The binder covered a mixed surface on a MarR family transcriptional regulator from the Bacillus cereus group: a helical stretch near the N-terminus, a patch of loops and strands, and a helix near the C-terminus. Acidic side chains lay among hydrophobic ones on this surface, which the 84-residue minibinder met with two helices.

Target sequence: MKGLKTLKNVNMQESHILEFSTEVVRETGSFHTAVVLSAIQELVKSADGKITTEDIADFLKYDSAQPASVRRKLHVLECLGYIKYTKGTRYVKPIIEVLKRVEPDTDLDIRWMYQRRVSLQVCWMLSNLYNSGEILTTTEIKDLCDGLFEGQAASVMLSRLKKDGLVFHDPYCSKKDKRAGTWELSAEAIELYEDGI

Starting binder sequence: GGVHLPPSWTPAQKRLLLQIANIIRIDRAMIAYYAAKLAGVSQISDRGRRRFRRRYYSEMYRFYRRRLRKFTRKLRFLQRLFSQ

Here is the predicted structure of the unmutated complex.
């Protein structure tokens, strides 16, 4: 199909990449909060801090980045001391100041969201599996993902992805020694990623 | 053989070629993995499990072979394109 963009579109493929700080994910338990902070830090480079929740939502480029959801994350970020949010009026735009800058250290590929209703956390797991190309136990997948989860157990996420046809589970296969089951991306998941552009 | 990345290429061009090289590396490893699994499938004593595994390993073997061919062609095309 036409999901995969031509190689002339190499710069367009980076539009699927959000940047985030792993430490902010660990501190907040939220990929959404982390990408919002990184978006703010980028947007203030070209604005006088006069950025709106709509500007942030537009920057994030995924459907669940609604202004109301962004507003909730601004509150979290302000409470934790990352930003100061000065409320606007009908005539004065709000101002966002970055108080504690945390440089992003990791890319989050959200290409999966164009084809399926999946969370940022699921994109994180699927992207790590895709880039590694490995057949792994649940424990190895947790390590591959740097232990970054929003409180949902990796085994629960994998079981849901299996039901959706995005991973294959072999309960009897072990690459190492014991009877630990293994997981891998399905061919369907790989094709969805590669066609999603 | 590694991927040649001339200094004149942009960082985006280099990143793309490295990504494709990684895909090719993965495909070769998975082809070898499933070839080995197919060679051993006759040792599975349960007939139903043996038949299911033979079908699955064969499908994945063919999948990664097709993917390897696709990305090998893309790598060669991009190397020519970016070097013009």
């Amino acid at each position: 199909m036409k999901g995969l963009k031509t190689l002339k579109n190499v710069n367009m493929q980076e539009s699927h990449i959000l940047e985030f700080s792993t430490e902010v994910v660990r501190e907040t338990g939220s990929f959404h909060t982390a990408v919002v902070l990184s978006a703010i830090q980028e947007l203030v480079k070209s604005a006088d801090g006069k950025i709106t929740t709509e500007d942030i939502a537009d920057f994030l480029k995924y459907d669940s980045a609604q202004p109301a959801s962004v507003r909730r994350k601004l509150h979290v970020l302000e409470c934790l001391g990352y930003i100061k949010y000065t409320k606007g009026t009908r005539y004065v735009k709000p101002i966002i100041e970055v108080l504690k800058r945390v440089e992003p250290d990791t890319d989050l590929d959200i290409r999966w969201m164009y084809q399926r209703r999946v969370s940022l956390q699921v994109c994180w797991m699927l992207s790590n599996l895709y880039n590694s190309g490995e057949i792994l136990t649940t424990t190895e997948i947790k390590d591959l993902c740097d232990g970054l989860f929003e409180g949902q157990a990796a085994s629960v996420m994998l079981s849901r992805l299996k039901k959706d046809g995005l991973v294959f589970h072999d309960p009897y296969c072990s690459k190492k020694d014991k009877r630990a089951g293994t997981w891998e991306l399905s061919a369907e998941a790989i094709e969805l990623y590669e066609d999603g552009i | 053989g590694g991927v040649h990345l001339p200094p004149s290429w942009t960082p985006a061009q280099k990143r793309l070629l490295l990504q494709i090289a990684n895909i090719i590396r993965i495909d070769r490893a998975m082809i070898a993995y499933y070839a080995a699994k197919l060679a051993g499938v006759s040792q599975i004593s349960d007939r139903g499990r043996r038949r299911f595994r033979r079908r699955y390993y064969s499908e994945m073997y063919r999948f990664y072979r097709r993917r390897l061919r696709k990305f090998t062609r893309k790598l060669r095309f991009l190397q020519r394109l970016f070097s013009q």

All structures and binding effects here were predicted by a model, and experiments might show something different.

## Round 1: K70P

Lys70, in the binder's second helix, only grazed target Glu194. Changing it to proline brought a large predicted loss, and the variant could not be placed reliably on the target. Proline lacks the backbone NH that a helix needs for hydrogen bonding, so a distorted helix seemed a likelier cause than the missing contact.

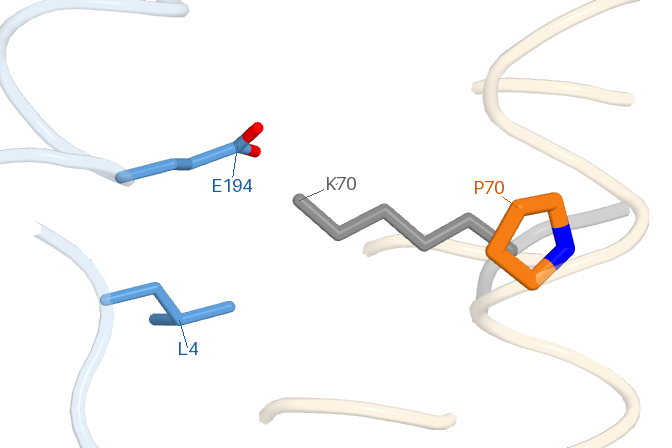
K70P overlaid on the parent pose near target Leu4 and Glu194, with the old side chain gray, the new one orange and target residues blue. Only one of the repeated predictions is pictured each time, with dashes for its possible hydrogen bonds; the text follows the consensus of the predictions, so the two can differ.

## Round 2: F71R

Arginine replaced the neighbouring binder residue, Phe71, which rested against target Glu194. The predicted loss was large, and no dependable binding mode emerged. Although arginine could in principle pair with glutamate, the ring's packing probably mattered more here than a complementary charge.

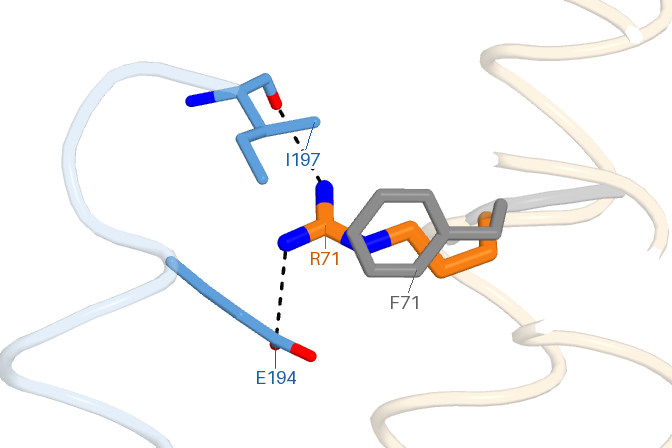
F71R beside target Glu194 and Ile197.

## Round 3: I26L

In the binder's first helix, Ile26 lay against the target loop at Gly133 and was changed to leucine. This gave a large predicted loss and left the binder's position uncertain. Glycine lets a partner come close to the backbone, so the fit may have depended on exactly where the side chain branched.

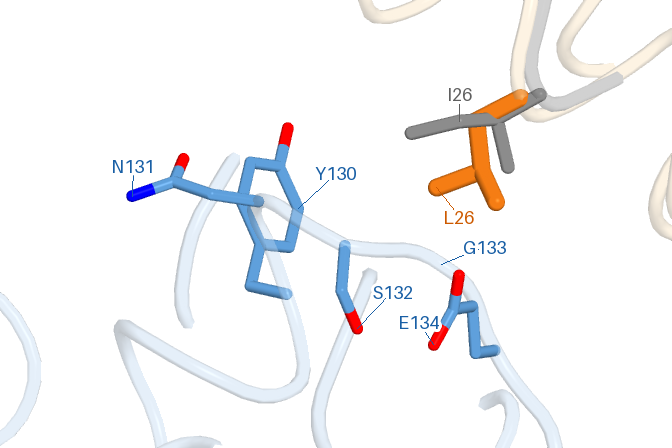
I26L overlaid on the parent pose, with target residues Tyr130 through Glu134.

## Round 4: F82W

Phe82, near the end of the binder's second helix, had no lasting contact with the target. Tryptophan in its place produced a predicted gain, and F82W entered the parent sequence. Trp82 did not engage the target either, and binder Arg67 lost its hydrogen bond to target Tyr130. The contacts did not explain the gain.

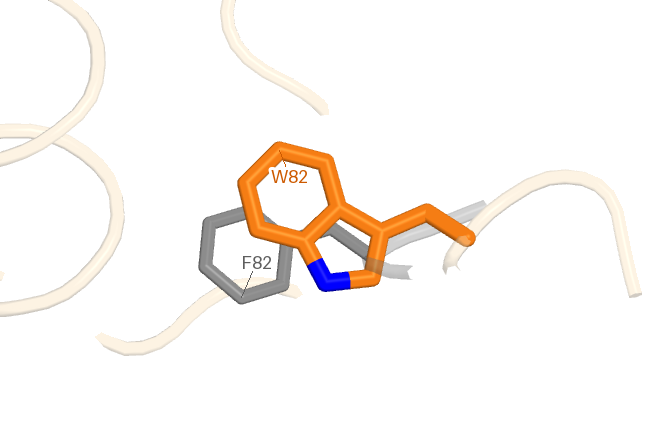
F82W, with no target residue near enough to be drawn.

## Round 5: R53Y

Tyrosine replaced Arg53 of the binder's second helix, which formed a salt bridge with Asp170 on a target strand. A predicted gain followed, and R53Y was carried forward alongside F82W. Tyr53 hydrogen-bonded to Asp170 and packed against both that residue and target Tyr172. It probably helped by keeping a polar link while laying a broad ring against the strand and adjoining loop.

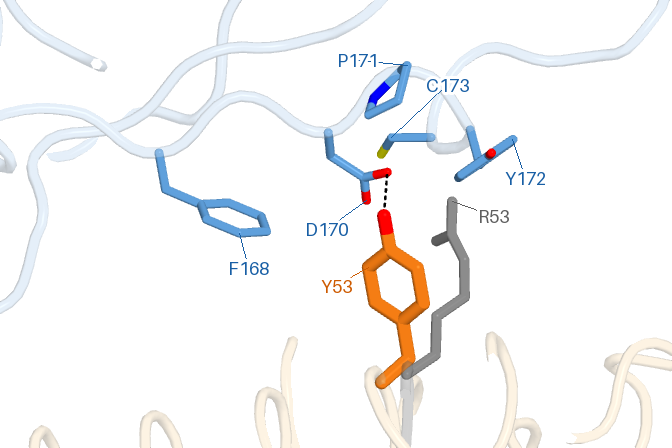
R53Y among target Phe168, Asp170, Pro171, Tyr172 and Cys173.

## Round 6: K37A

Lys37, in the binder's first helix, made only glancing contact with target Cys173. Trimming it to alanine caused a large predicted loss, with no trustworthy arrangement of the complex. So light a contact did not account for the result, though the positive charge may have suited this acidic part of the target.

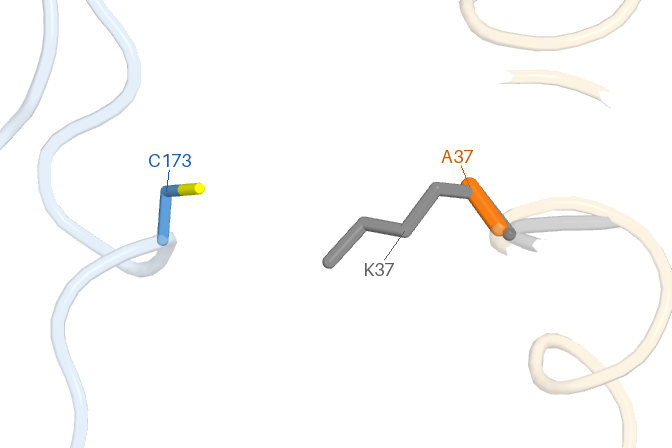
K37A overlaid on the parent pose next to target Cys173.

## Round 7: Y34E

Tyr34 of the binder's first helix, hydrogen-bonded to target Glu184, was changed to glutamate. The result was a large predicted loss, and the new contacts could not be read with confidence. Replacing a hydrogen-bond donor with a negative charge likely turned an attraction to Glu184 into repulsion.

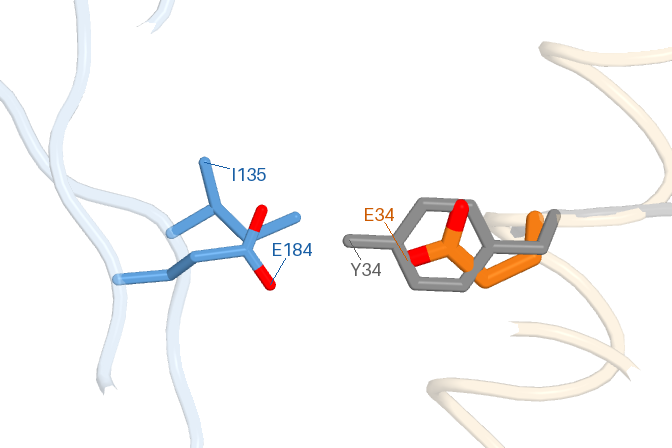
Y34E overlaid on the parent pose, with target Ile135 and Glu184.

## Round 8: F52V

Valine took the place of Phe52, which packed from the binder's second helix against target Phe168. The predicted loss was again large, and the binder found no convincing placement. Valine may have been unable to replace the contact between the aromatic rings.

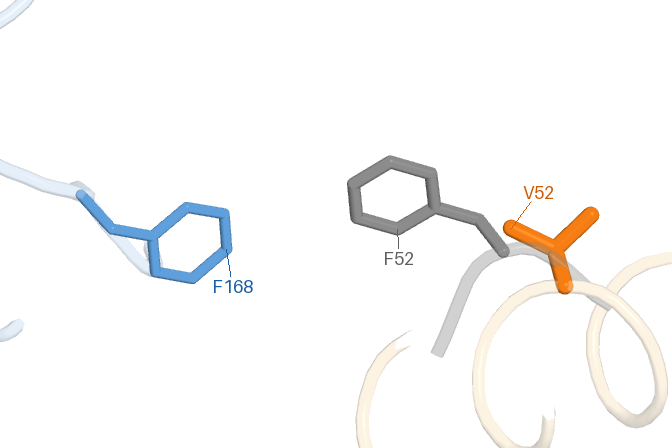
F52V overlaid on the parent pose beside target Phe168.

## Round 9: M30R

Met30, in the binder's first helix, leaned on target Ile135. With arginine there, predicted binding was about level, and the change was not kept. Arg30 still packed against Ile135 and added a hydrogen bond to the backbone of target Gly133, while binder Tyr53 gained contact with target Phe168. Arginine's long aliphatic stem apparently stood in for methionine, and the cost of drawing its charge out of water may have offset the additions.

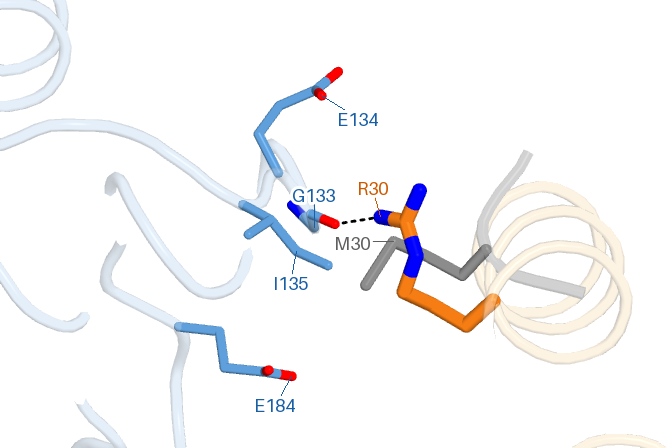
M30R with target Gly133, Glu134, Ile135 and Glu184.

## Round 10: K74S

Lys74 reached from the binder's second helix to Thr6 in the target's N-terminal helix. Shortening it to serine led to a large predicted loss and an ill-defined complex. Serine was probably too short to pack where the lysine chain had.

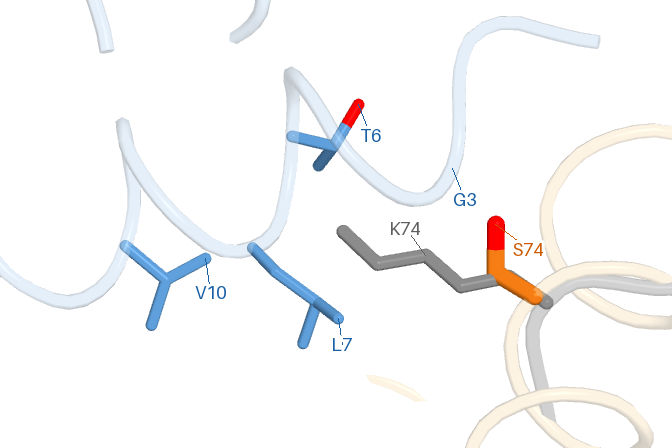
K74S overlaid on the parent pose near target Gly3, Thr6, Leu7 and Val10.

## Round 11: F77Q

Glutamine replaced Phe77, a residue of the binder's second helix with no persistent target contact. The predicted effect was neutral, and the parent sequence stayed as it was. Gln77 also made no lasting contact, although binder Phe71 picked up packing against target Ile197. The interface seemed not to need a ring at position 77.

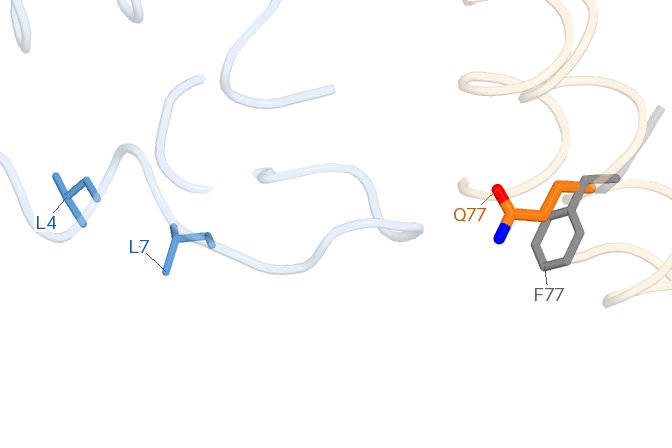
F77Q with target Leu4 and Leu7.

## Round 12: K74T

Binder Lys74, which lay against target Thr6, was this time changed to threonine. A large predicted loss resulted, with the binding geometry unresolved. As with serine, a short hydroxyl side chain probably lacked the reach. Both changes also removed a positive charge and favored a helix less, and these effects could not be separated.

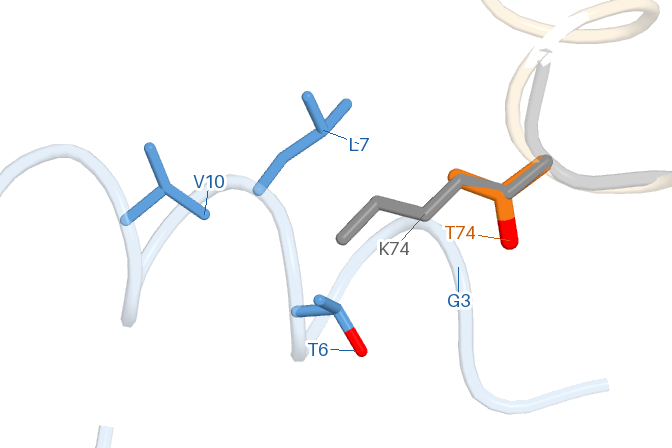
K74T overlaid on the parent pose near target Gly3, Thr6, Leu7 and Val10.

## Round 13: Y56R

Tyr56, in the binder's second helix, packed against target Phe168 and hydrogen-bonded to target Glu184. Substituting arginine left predicted binding essentially unchanged, so tyrosine was retained. Arg56 kept the Phe168 contact and formed a salt bridge with Glu184, while binder Met60 lost its packing against target Ala187. Arginine appeared to fill both of tyrosine's roles without a net advantage.

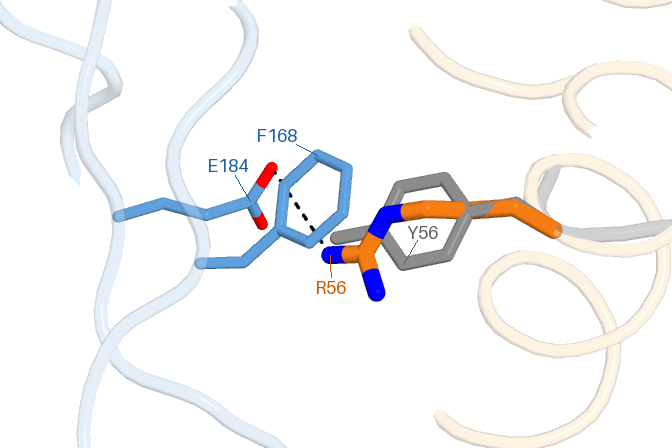
Y56R with target Phe168 and Glu184.

## Round 14: R73E

Arg73 of the binder's second helix had no stable partner on the target, and glutamate reversed its charge. Neither a clear gain nor a clear loss was predicted, and the change was set aside. Glu73 likewise found no partner, while binder Tyr53 gained contact with target Phe168. Charge at this position seemed to matter little.

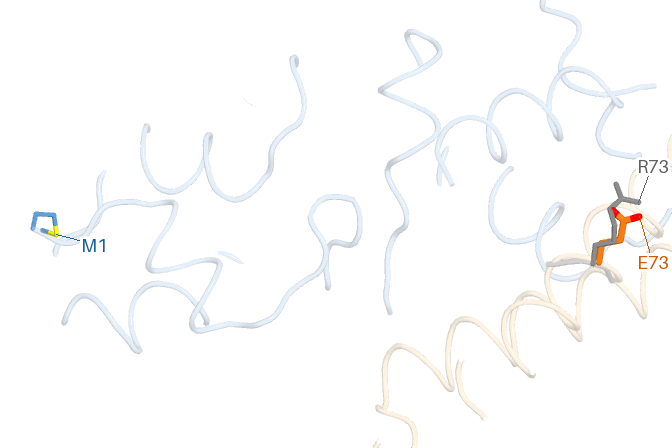
R73E with target Met1.

## Round 15: Y33D

Aspartate replaced Tyr33, which sat in the binder's first helix against target Ile135. This change carried a large predicted loss. Asp33 no longer held any consistent contact with the target, probably because a short, charged side chain was a poor cover for the hydrophobic isoleucine.

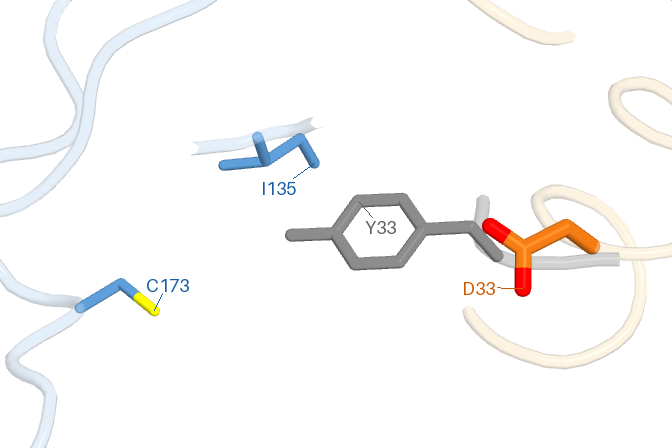
Y33D with target Ile135 and Cys173.

## Round 16: F52M

Binder Phe52, the partner of target Phe168, was changed to methionine. The variant showed a large predicted loss and had no reliable orientation on the target. Methionine is longer and more flexible than valine, yet neither could substitute, which suggested that the site needed the flat aromatic ring as well as hydrophobicity.

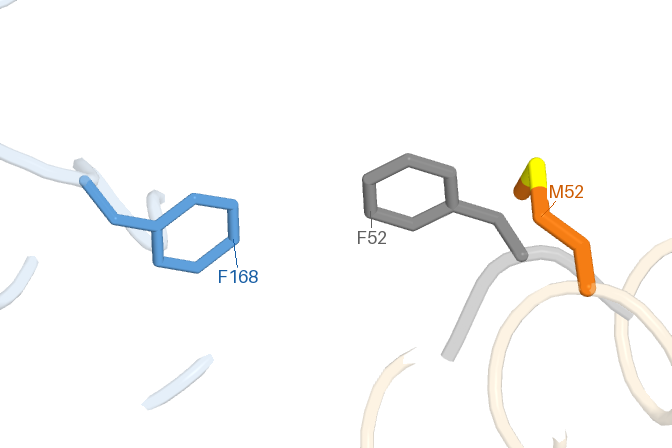
F52M overlaid on the parent pose beside target Phe168.

## The resulting design

The best design carried F82W and R53Y, which together gave a large predicted gain over the start and a confidently modelled interface. The hydrogen bond from binder Arg67 to target Tyr130, missing after round 4, was present again.

Final binder sequence: GGVHLPPSWTPAQKRLLLQIANIIRIDRAMIAYYAAKLAGVSQISDRGRRRFYRRYYSEMYRFYRRRLRKFTRKLRFLQRLWSQ

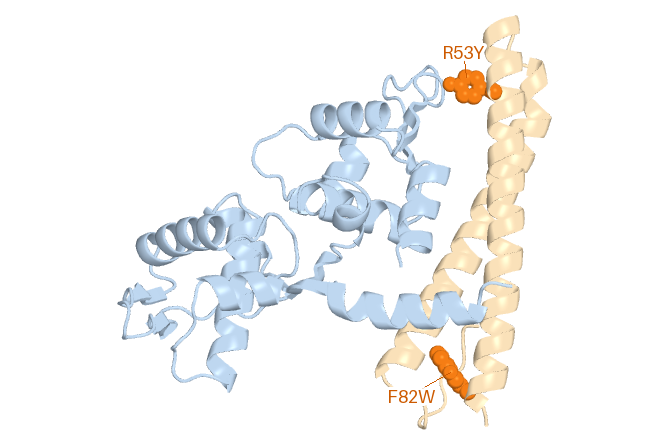
The whole final complex, with the target pale blue, the binder pale orange and the side chains changed by R53Y and F82W as orange spheres.

## What the predictions favored

The predictions favored aromatic side chains over the target's strands and loops. Binder Phe52 met target Phe168, and binder Tyr33 covered target Ile135. Tyrosines at binder positions 34 and 56 hydrogen-bonded to target Glu184, while Tyr53 combined packing with a hydrogen bond to target Asp170 and was preferred to a salt bridge. Arginine was tolerated at binder positions 30 and 56, where it preserved the packing, but brought no predicted gain.

Elsewhere on the binder, the predictions favored keeping Ile26 against target Gly133, Phe71 against target Glu194, and the long, positive side chains of Lys37 and Lys74. Salt bridges from binder Arg15 and Arg67 to target Glu14 and Glu194, and packing of binder Phe63 and Tyr64 on target Ile190, also featured in the modelled interface but were never varied. Away from the contacts, binder positions 73 and 77 accepted the polar replacements tried, and position 82 favored tryptophan for reasons that remained unclear.

The binder changes to avoid, on these predictions, were acidic residues in place of Tyr33 or Tyr34, non-aromatic replacements for Phe52 or Phe71, short side chains at 37 or 74, proline within the second helix at 70, and even the conservative swap to leucine at 26.